Researcher: The target is pyridoxine/pyridoxamine 5'-phosphate oxidase from bacteria, an enzyme that makes the active form of vitamin B6. The binder is a nanobody, and residues are counted straight along each chain shown.
Target sequence: MSDRTPADRLAAERTDYGTGSLADEAANDPLALFDAWMAEAFERRESHGDLAEPTAVVLSTIAVGTNGGAADGADGGGDRAIRPRSRTVLLKGRDERGFVLYTNLDSDKGREVDANPSASLLLPWYPLQRQVRIEGLVEPVDPAKADAYFASRPRGSQISAWASRQSRPVDSRAALEAQYTAAQERFEGADVPRPPFWGGLRLVPDRIEFWQGRQNRLHDRIVVTRVGVDEQHDAAWEQHRLQP
Starting nanobody: QVQLVESGGGLVQTGGSLRLSCAASGRTDSIYATGWFRQAPGKEREFVSSILWSSSYTFYANSVKGRFTISRDNAKNTVYLQMNSLKAEDTAVYYCAAYDAGFGFFFEVNAYDYWGQGTQVTVSS
Where does the nanobody sit?

Modeller: On a patch of the target built from a helix (Ala32 to Phe42), a strand (Lys92 to Asp95) with Leu91 beside it, and Tyr149 on another helix. The binder's CDR3 does most of the work: Phe105 and Phe107 fill the greasy part around Met38, Phe103 meets Tyr149, and Gly104 pairs backbone to backbone with Lys92. CDR1 and CDR2 cover the charged and small residues alongside. Structures and outcomes here are computed, not measured; the binding effects are plausible, but they remain predictions.

Researcher: The first candidate changes two CDR3 residues, p.Gly104Asp and p.Phe106Leu. What's the binding verdict?

Modeller: Unfavorable: weaker predicted binding, so the starting design stays the reference. In it, Gly104 bonds with the backbone of the target's Lys92 and Phe106 rests on Asp35. The candidate has no reliable modelled placement, so its new contacts can't be read. Adding a side chain where glycine had none may be part of the trouble, but the two substitutions aren't separated.

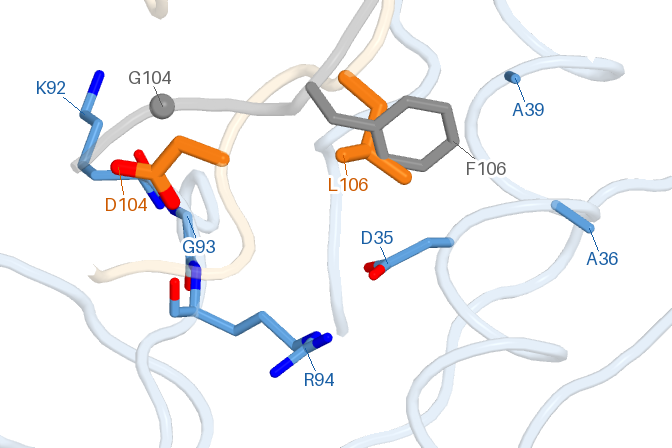
p.Gly104Asp and p.Phe106Leu laid onto the reference's pose, old side chains gray, new ones orange, and target residues including Asp35, Lys92 and Arg94 blue. Each close-up shows one of several predicted models, with close polar atoms joined by dashes; the text follows the consensus of the predictions, so the two can differ.

Researcher: Next, p.Phe103Val and p.Phe105Ile, also in CDR3. Gain, loss or neutral?

Modeller: A predicted loss; the reference stands. Phe103 lies against the target's Tyr149, while Phe105 reaches Met38, Thr55, Leu91 and Gly93. Valine and isoleucine are still greasy but smaller and not aromatic, so they probably fill this surface less well. The model doesn't settle on a pose, and the pair can't be split.

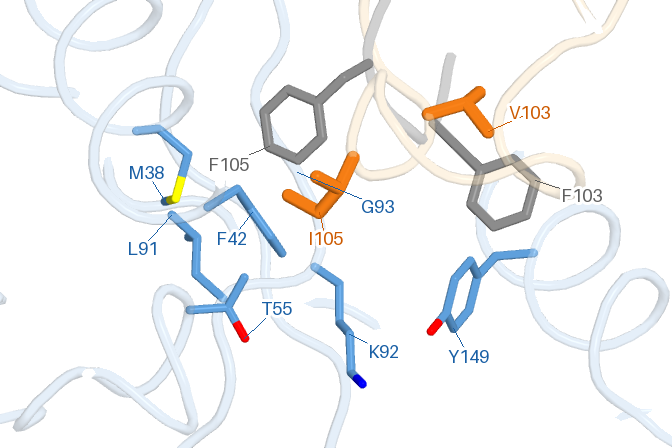
p.Phe103Val and p.Phe105Ile, with the target's Met38, Leu91, Gly93 and Tyr149.

Researcher: Tag this one better, worse or tie: p.Leu52Trp in CDR2, with p.Ala101Glu and p.Gly104Leu in CDR3.

Modeller: Worse, by prediction, and not carried forward. Leu52 touches the target's Ala32, Ala101 sits against Asp95, and Gly104 makes the Lys92 backbone pairing. Glutamate at 101 would bring a negative charge towards an aspartate, a likely handicap. With three substitutions and no dependable pose, the blame can't be assigned.

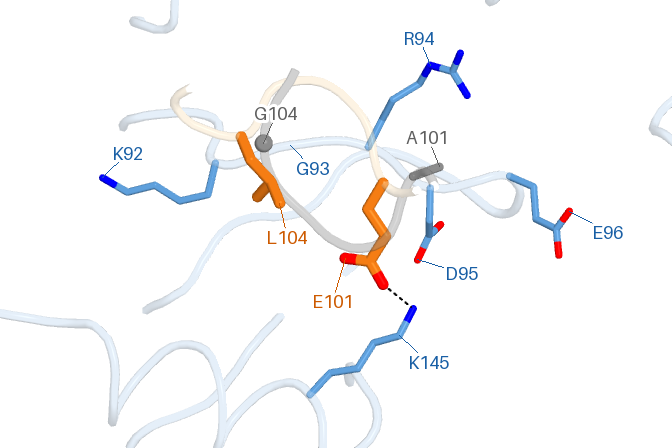
p.Ala101Glu and p.Gly104Leu, with the target's Lys92, Arg94, Asp95 and Glu96.

Researcher: How is binding affected by p.Tyr32His in CDR1 together with p.Gly104Leu?

Modeller: Negatively, the prediction says, and the reference is unchanged. Tyr32 hydrogen-bonds to the target's Asp35 and Arg94 and lies against Arg94; Gly104 is the residue paired with Lys92. Leucine's bulk at 104 may again be unwelcome, though histidine could equally be at fault. The interface isn't resolved well enough to say which contacts survive.

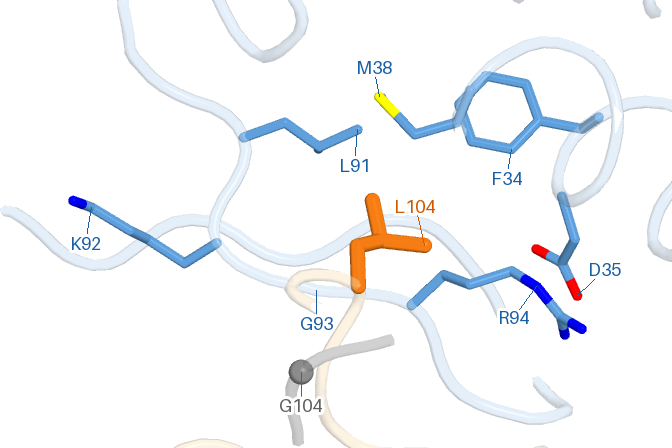
p.Gly104Leu, with the target's Asp35, Met38, Lys92 and Gly93.

Researcher: Is binding diminished with p.Ala101Glu and p.Phe103Tyr?

Modeller: Yes, diminished in the prediction, so neither is kept. Ala101 is a small neighbour of the target's Asp95, and Phe103 covers Tyr149. Tyrosine keeps the aromatic ring, so the acid placed near Asp95 is the easier suspect, but that is inference: the two come together, and the docking is uncertain.

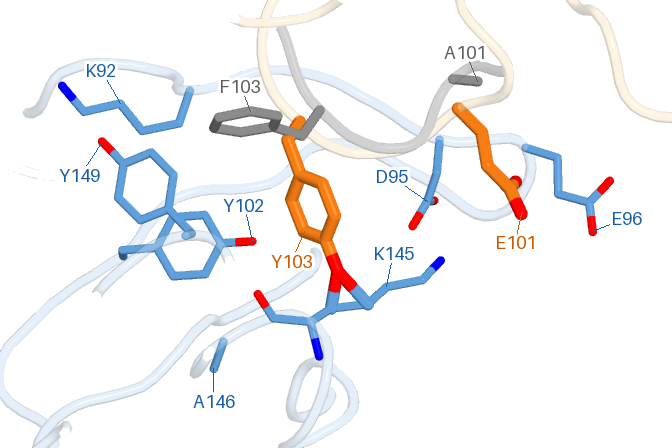
p.Ala101Glu and p.Phe103Tyr, with the target's Asp95, Lys145 and Tyr149.

Researcher: Could p.Phe105Tyr, on its own, boost the binder's avidity for the target?

Modeller: No, it likely reduces binding, and the reference holds. Here the result belongs to one substitution. Phe105 sits among the target's Met38, Thr55, Leu91 and Gly93, and tyrosine adds a polar hydroxyl to a largely greasy setting, which probably costs something. How the tyrosine would settle is unclear, as no trustworthy pose emerges.

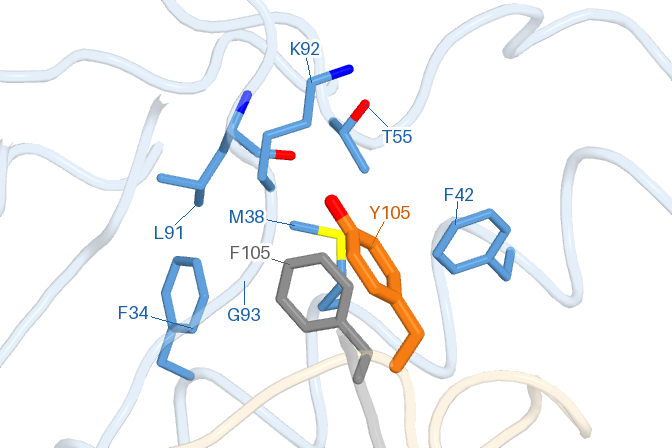
p.Phe105Tyr laid onto the reference's pose, with the target's Met38, Thr55, Leu91 and Gly93.

Researcher: What's the verdict on p.Ser55Asp and p.Tyr57Asn in CDR2 with p.Phe106Tyr in CDR3?

Modeller: Unfavorable: weaker predicted binding, and the reference remains. Ser55 touches the target's Asp29; Tyr57 covers Ala32 and Leu33 and hydrogen-bonds to the backbone of Ala26; Phe106 meets Asp35. Aspartate at 55 would face Asp29 with like charge, one plausible cost among three changes. The modelled complex is too unsettled to tell more.

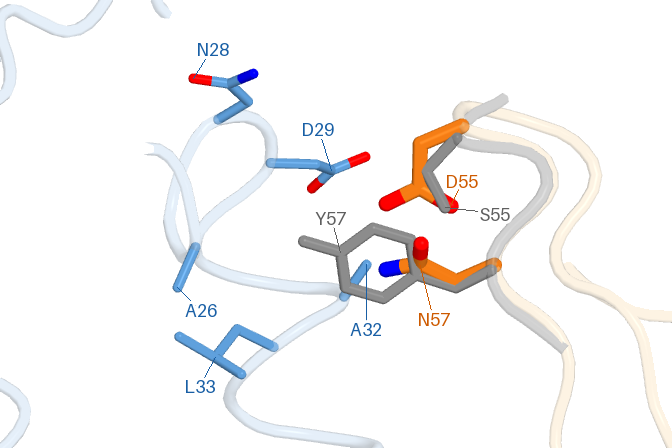
p.Ser55Asp and p.Tyr57Asn laid onto the reference's pose, with the target's Ala26, Asp29, Ala32 and Leu33.

Researcher: Gain, loss or neutral for p.Leu52Tyr in CDR2 with p.Gly102Ala and p.Glu108Gln in CDR3?

Modeller: A predicted gain, and all three substitutions enter the reference. Leu52 touched only the target's Ala32; Tyr52 covers Ala32 and Asp35 and hydrogen-bonds to Asp35. Ala102 now rests on Lys145, which Gly102 hardly reached, while residue 108 stays at the fringe near Phe42. Tyr32 gives up its bond to Asp35, and Phe105 its contact with Thr55. The polar reach of Tyr52 probably helps, but the three aren't tested apart.

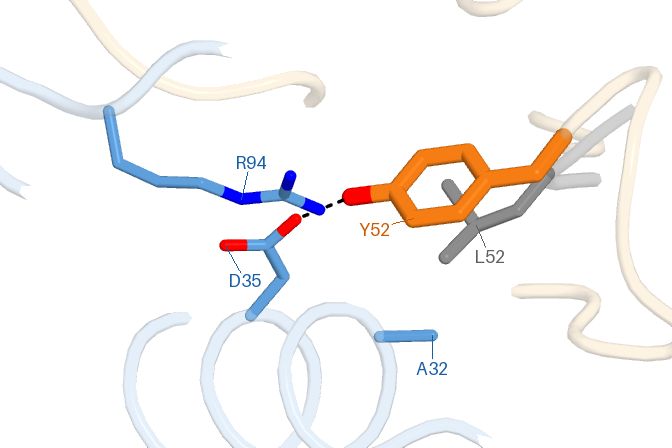
p.Leu52Tyr, with the target's Ala32, Asp35 and Arg94.

Researcher: On that new reference, tag p.Phe106Ile: better, worse or tie?

Modeller: Better, by prediction, so Ile106 is carried forward. The contacts don't explain it: Phe106 lay against the target's Asp35 and Ala39, whereas the smaller isoleucine only grazes Asp35. Still, as a lone substitution it earns the result itself, and suggests a large aromatic isn't needed here.

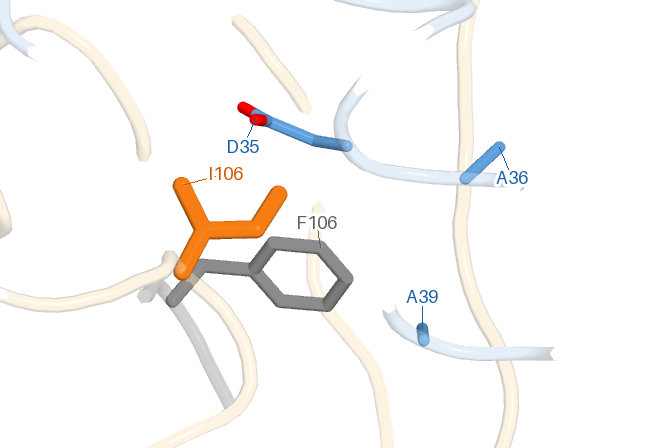
p.Phe106Ile, with the target's Asp35, Ala36 and Ala39.

Researcher: How is binding affected by p.Ile106Pro at the same position?

Modeller: Very negatively: a large predicted drop, and Ile106 stays. The proline keeps no lasting contact with the target, and Ala102 loses Lys145, although Phe105 picks up Phe34. Proline is more rigid than isoleucine, which may disturb the loop, but such small contact changes don't account for so large a fall.

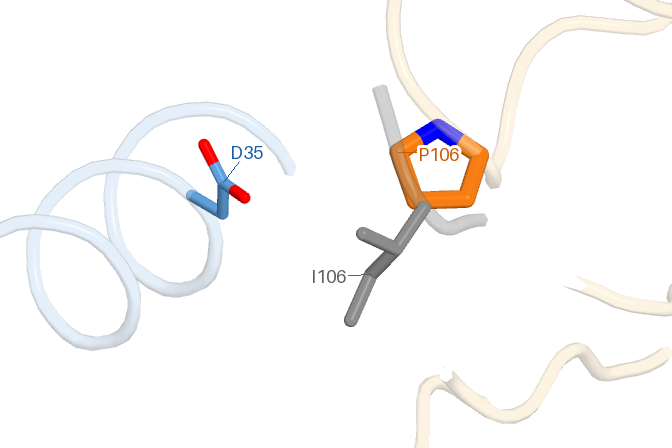
p.Ile106Pro, with the target's Asp35.

Researcher: Is binding diminished with p.Tyr52Leu, p.Phe103Ser and p.Phe105Tyr?

Modeller: Yes, greatly diminished in the prediction, so the reference is kept. Tyr52 had been hydrogen-bonded to the target's Asp35 and Arg94; Leu52 cannot make such bonds and holds nothing steadily. Ser103 still touches Tyr149. Tyr105 keeps much of its old surroundings and even bonds to the backbone of Leu91. Ala102 loses Lys145. Losing Tyr52's polar contacts is a likely contributor, not a proven sole cause.

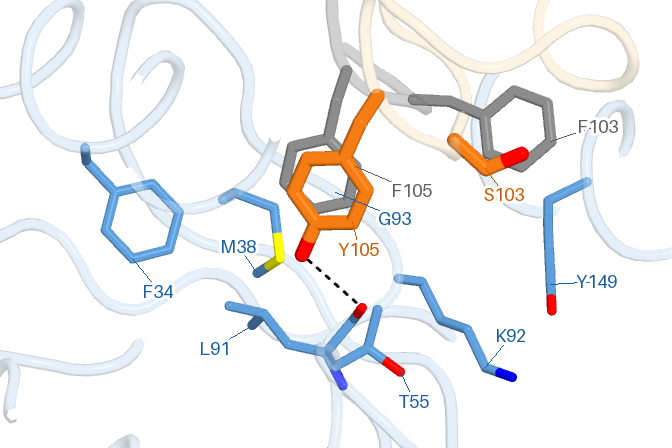
p.Phe103Ser and p.Phe105Tyr, with the target's Met38, Leu91, Gly93 and Tyr149.

Researcher: Could p.Tyr52Phe with p.Phe103Pro boost avidity?

Modeller: No, it likely reduces binding, and Tyr52 and Phe103 remain. Phe52 keeps an aromatic ring against the target's Ala32 and Asp35 but, without the hydroxyl, loses the hydrogen bonds to Asp35 and Arg94. That probably hurts. Pro103 still meets Tyr149, yet Ala102 again loses Lys145, so some of the cost could lie in CDR3.

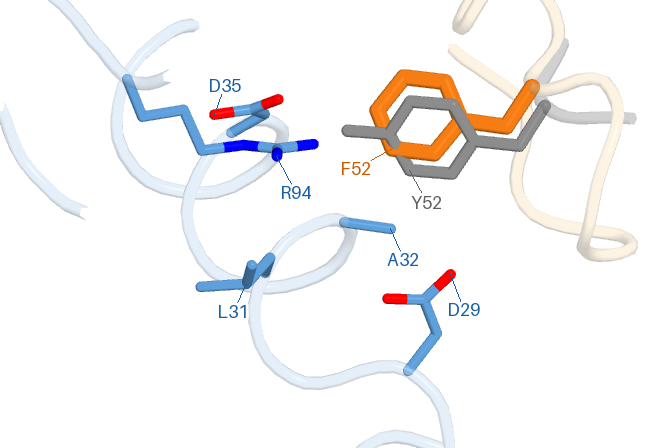
p.Tyr52Phe, with the target's Ala32, Asp35 and Arg94.

Researcher: What's the verdict on p.Tyr32Glu in CDR1 combined with p.Ile106Pro in CDR3?

Modeller: Favorable: stronger predicted binding, and both join the reference. Tyr32 had a hydrogen bond to the target's Arg94. Glu32 instead forms a salt bridge with Lys145 and bonds to the backbone of Glu96, despite like charges nearby at Asp95 and Glu96. Pro106 now rests on Asp35. Ser56 gains bonds to Asp234 and Tyr57 one to Asp35, while Tyr52 loses Arg94. The opposite charge at Lys145 probably helps; proline's effect evidently depends on its company.

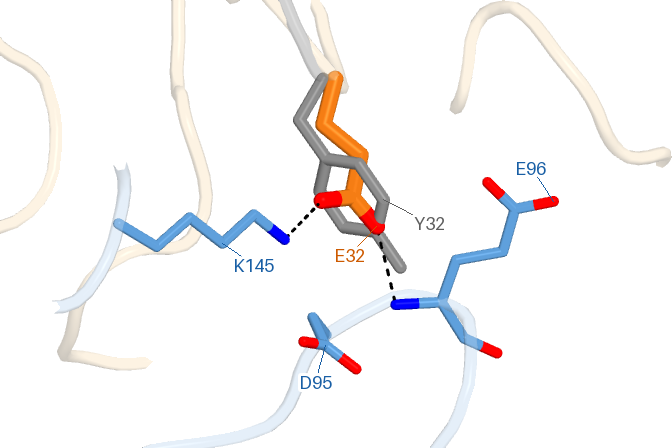
p.Tyr32Glu, the old binder laid onto the new pose, with the target's Asp95, Glu96 and Lys145.

Researcher: Gain, loss or neutral for p.Tyr57Gly and p.Phe59Leu in CDR2 with p.Tyr99Phe in CDR3?

Modeller: A predicted gain, and all three are adopted. On their own contacts they look like sacrifices. Tyr57 had covered the target's Leu31 and Ala32 and bonded to Asp35; Gly57 barely meets Asp29. Leu59 keeps Asp35 and Ala36 but drops Ala32, and Phe99 loses a bond to the backbone of Arg94. Elsewhere, Tyr52 regains Arg94 and Ser54's backbone bonds to Glu96, while Ser56 loses its backbone bond to Asp234. The regained Arg94 contact may help, but the gain can't be assigned to any one substitution.

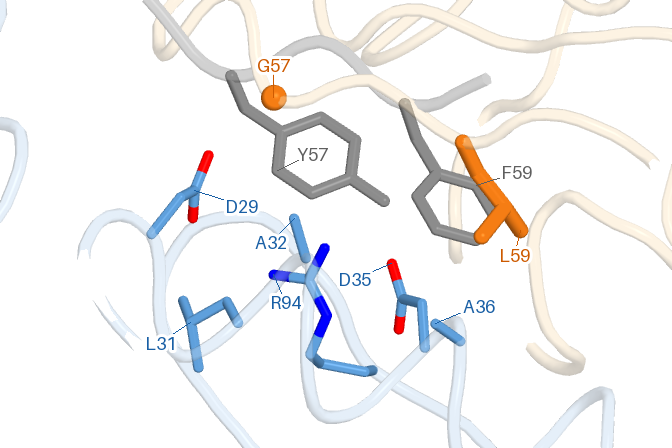
p.Tyr57Gly and p.Phe59Leu, with the target's Asp29, Ala32, Asp35 and Ala36.

Researcher: Which design ends up best overall?

Modeller: This last reference, with a large predicted improvement over the start and a confidently modelled interface.
Final nanobody: QVQLVESGGGLVQTGGSLRLSCAASGRTDSIEATGWFRQAPGKEREFVSSIYWSSSGTLYANSVKGRFTISRDNAKNTVYLQMNSLKAEDTAVYYCAAFDAAFGFPFQVNAYDYWGQGTQVTVSS

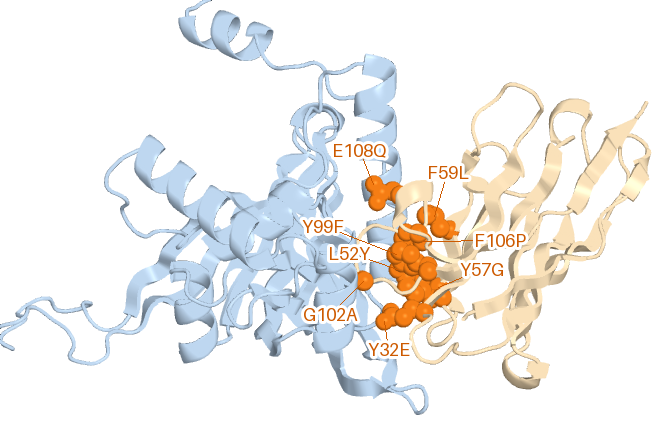
The whole final complex, target pale blue and binder pale orange, with side chains that differ from the start as orange spheres.

Researcher: So what does this target want from a binder?

Modeller: The predictions favor a greasy CDR3 core framed by well-placed polar groups. Keep phenylalanine at 105 against the target's Met38, Leu91 and Gly93: tyrosine alone lowers predicted binding. Phe107, never varied, holds Met38, Ala39 and Phe42 throughout. Phe103 is best left facing Tyr149, since every replacement sits in a losing candidate, though never alone. Gly104 keeps its backbone pairing with Lys92, and both side chains tried there accompany losses.

At 52, tyrosine is favored: it can both cover the surface and hydrogen-bond to Arg94, and leucine, phenylalanine and tryptophan all appear in weaker candidates. At 32, glutamate suits Lys145, though it arrives with Pro106. Small residues fit at 101, beside Asp95, and at 102, beside Lys145.

Avoid adding acids at 101 or 55, near the target's Asp95 and Asp29; both losses are shared with other substitutions, so this is a caution rather than a rule. Treat 106 as dependent on context: isoleucine improves on phenylalanine, while proline fails alone yet succeeds beside Glu32. And don't judge by local contacts only, because trimming 57 and 59 along with p.Tyr99Phe still gives a predicted gain.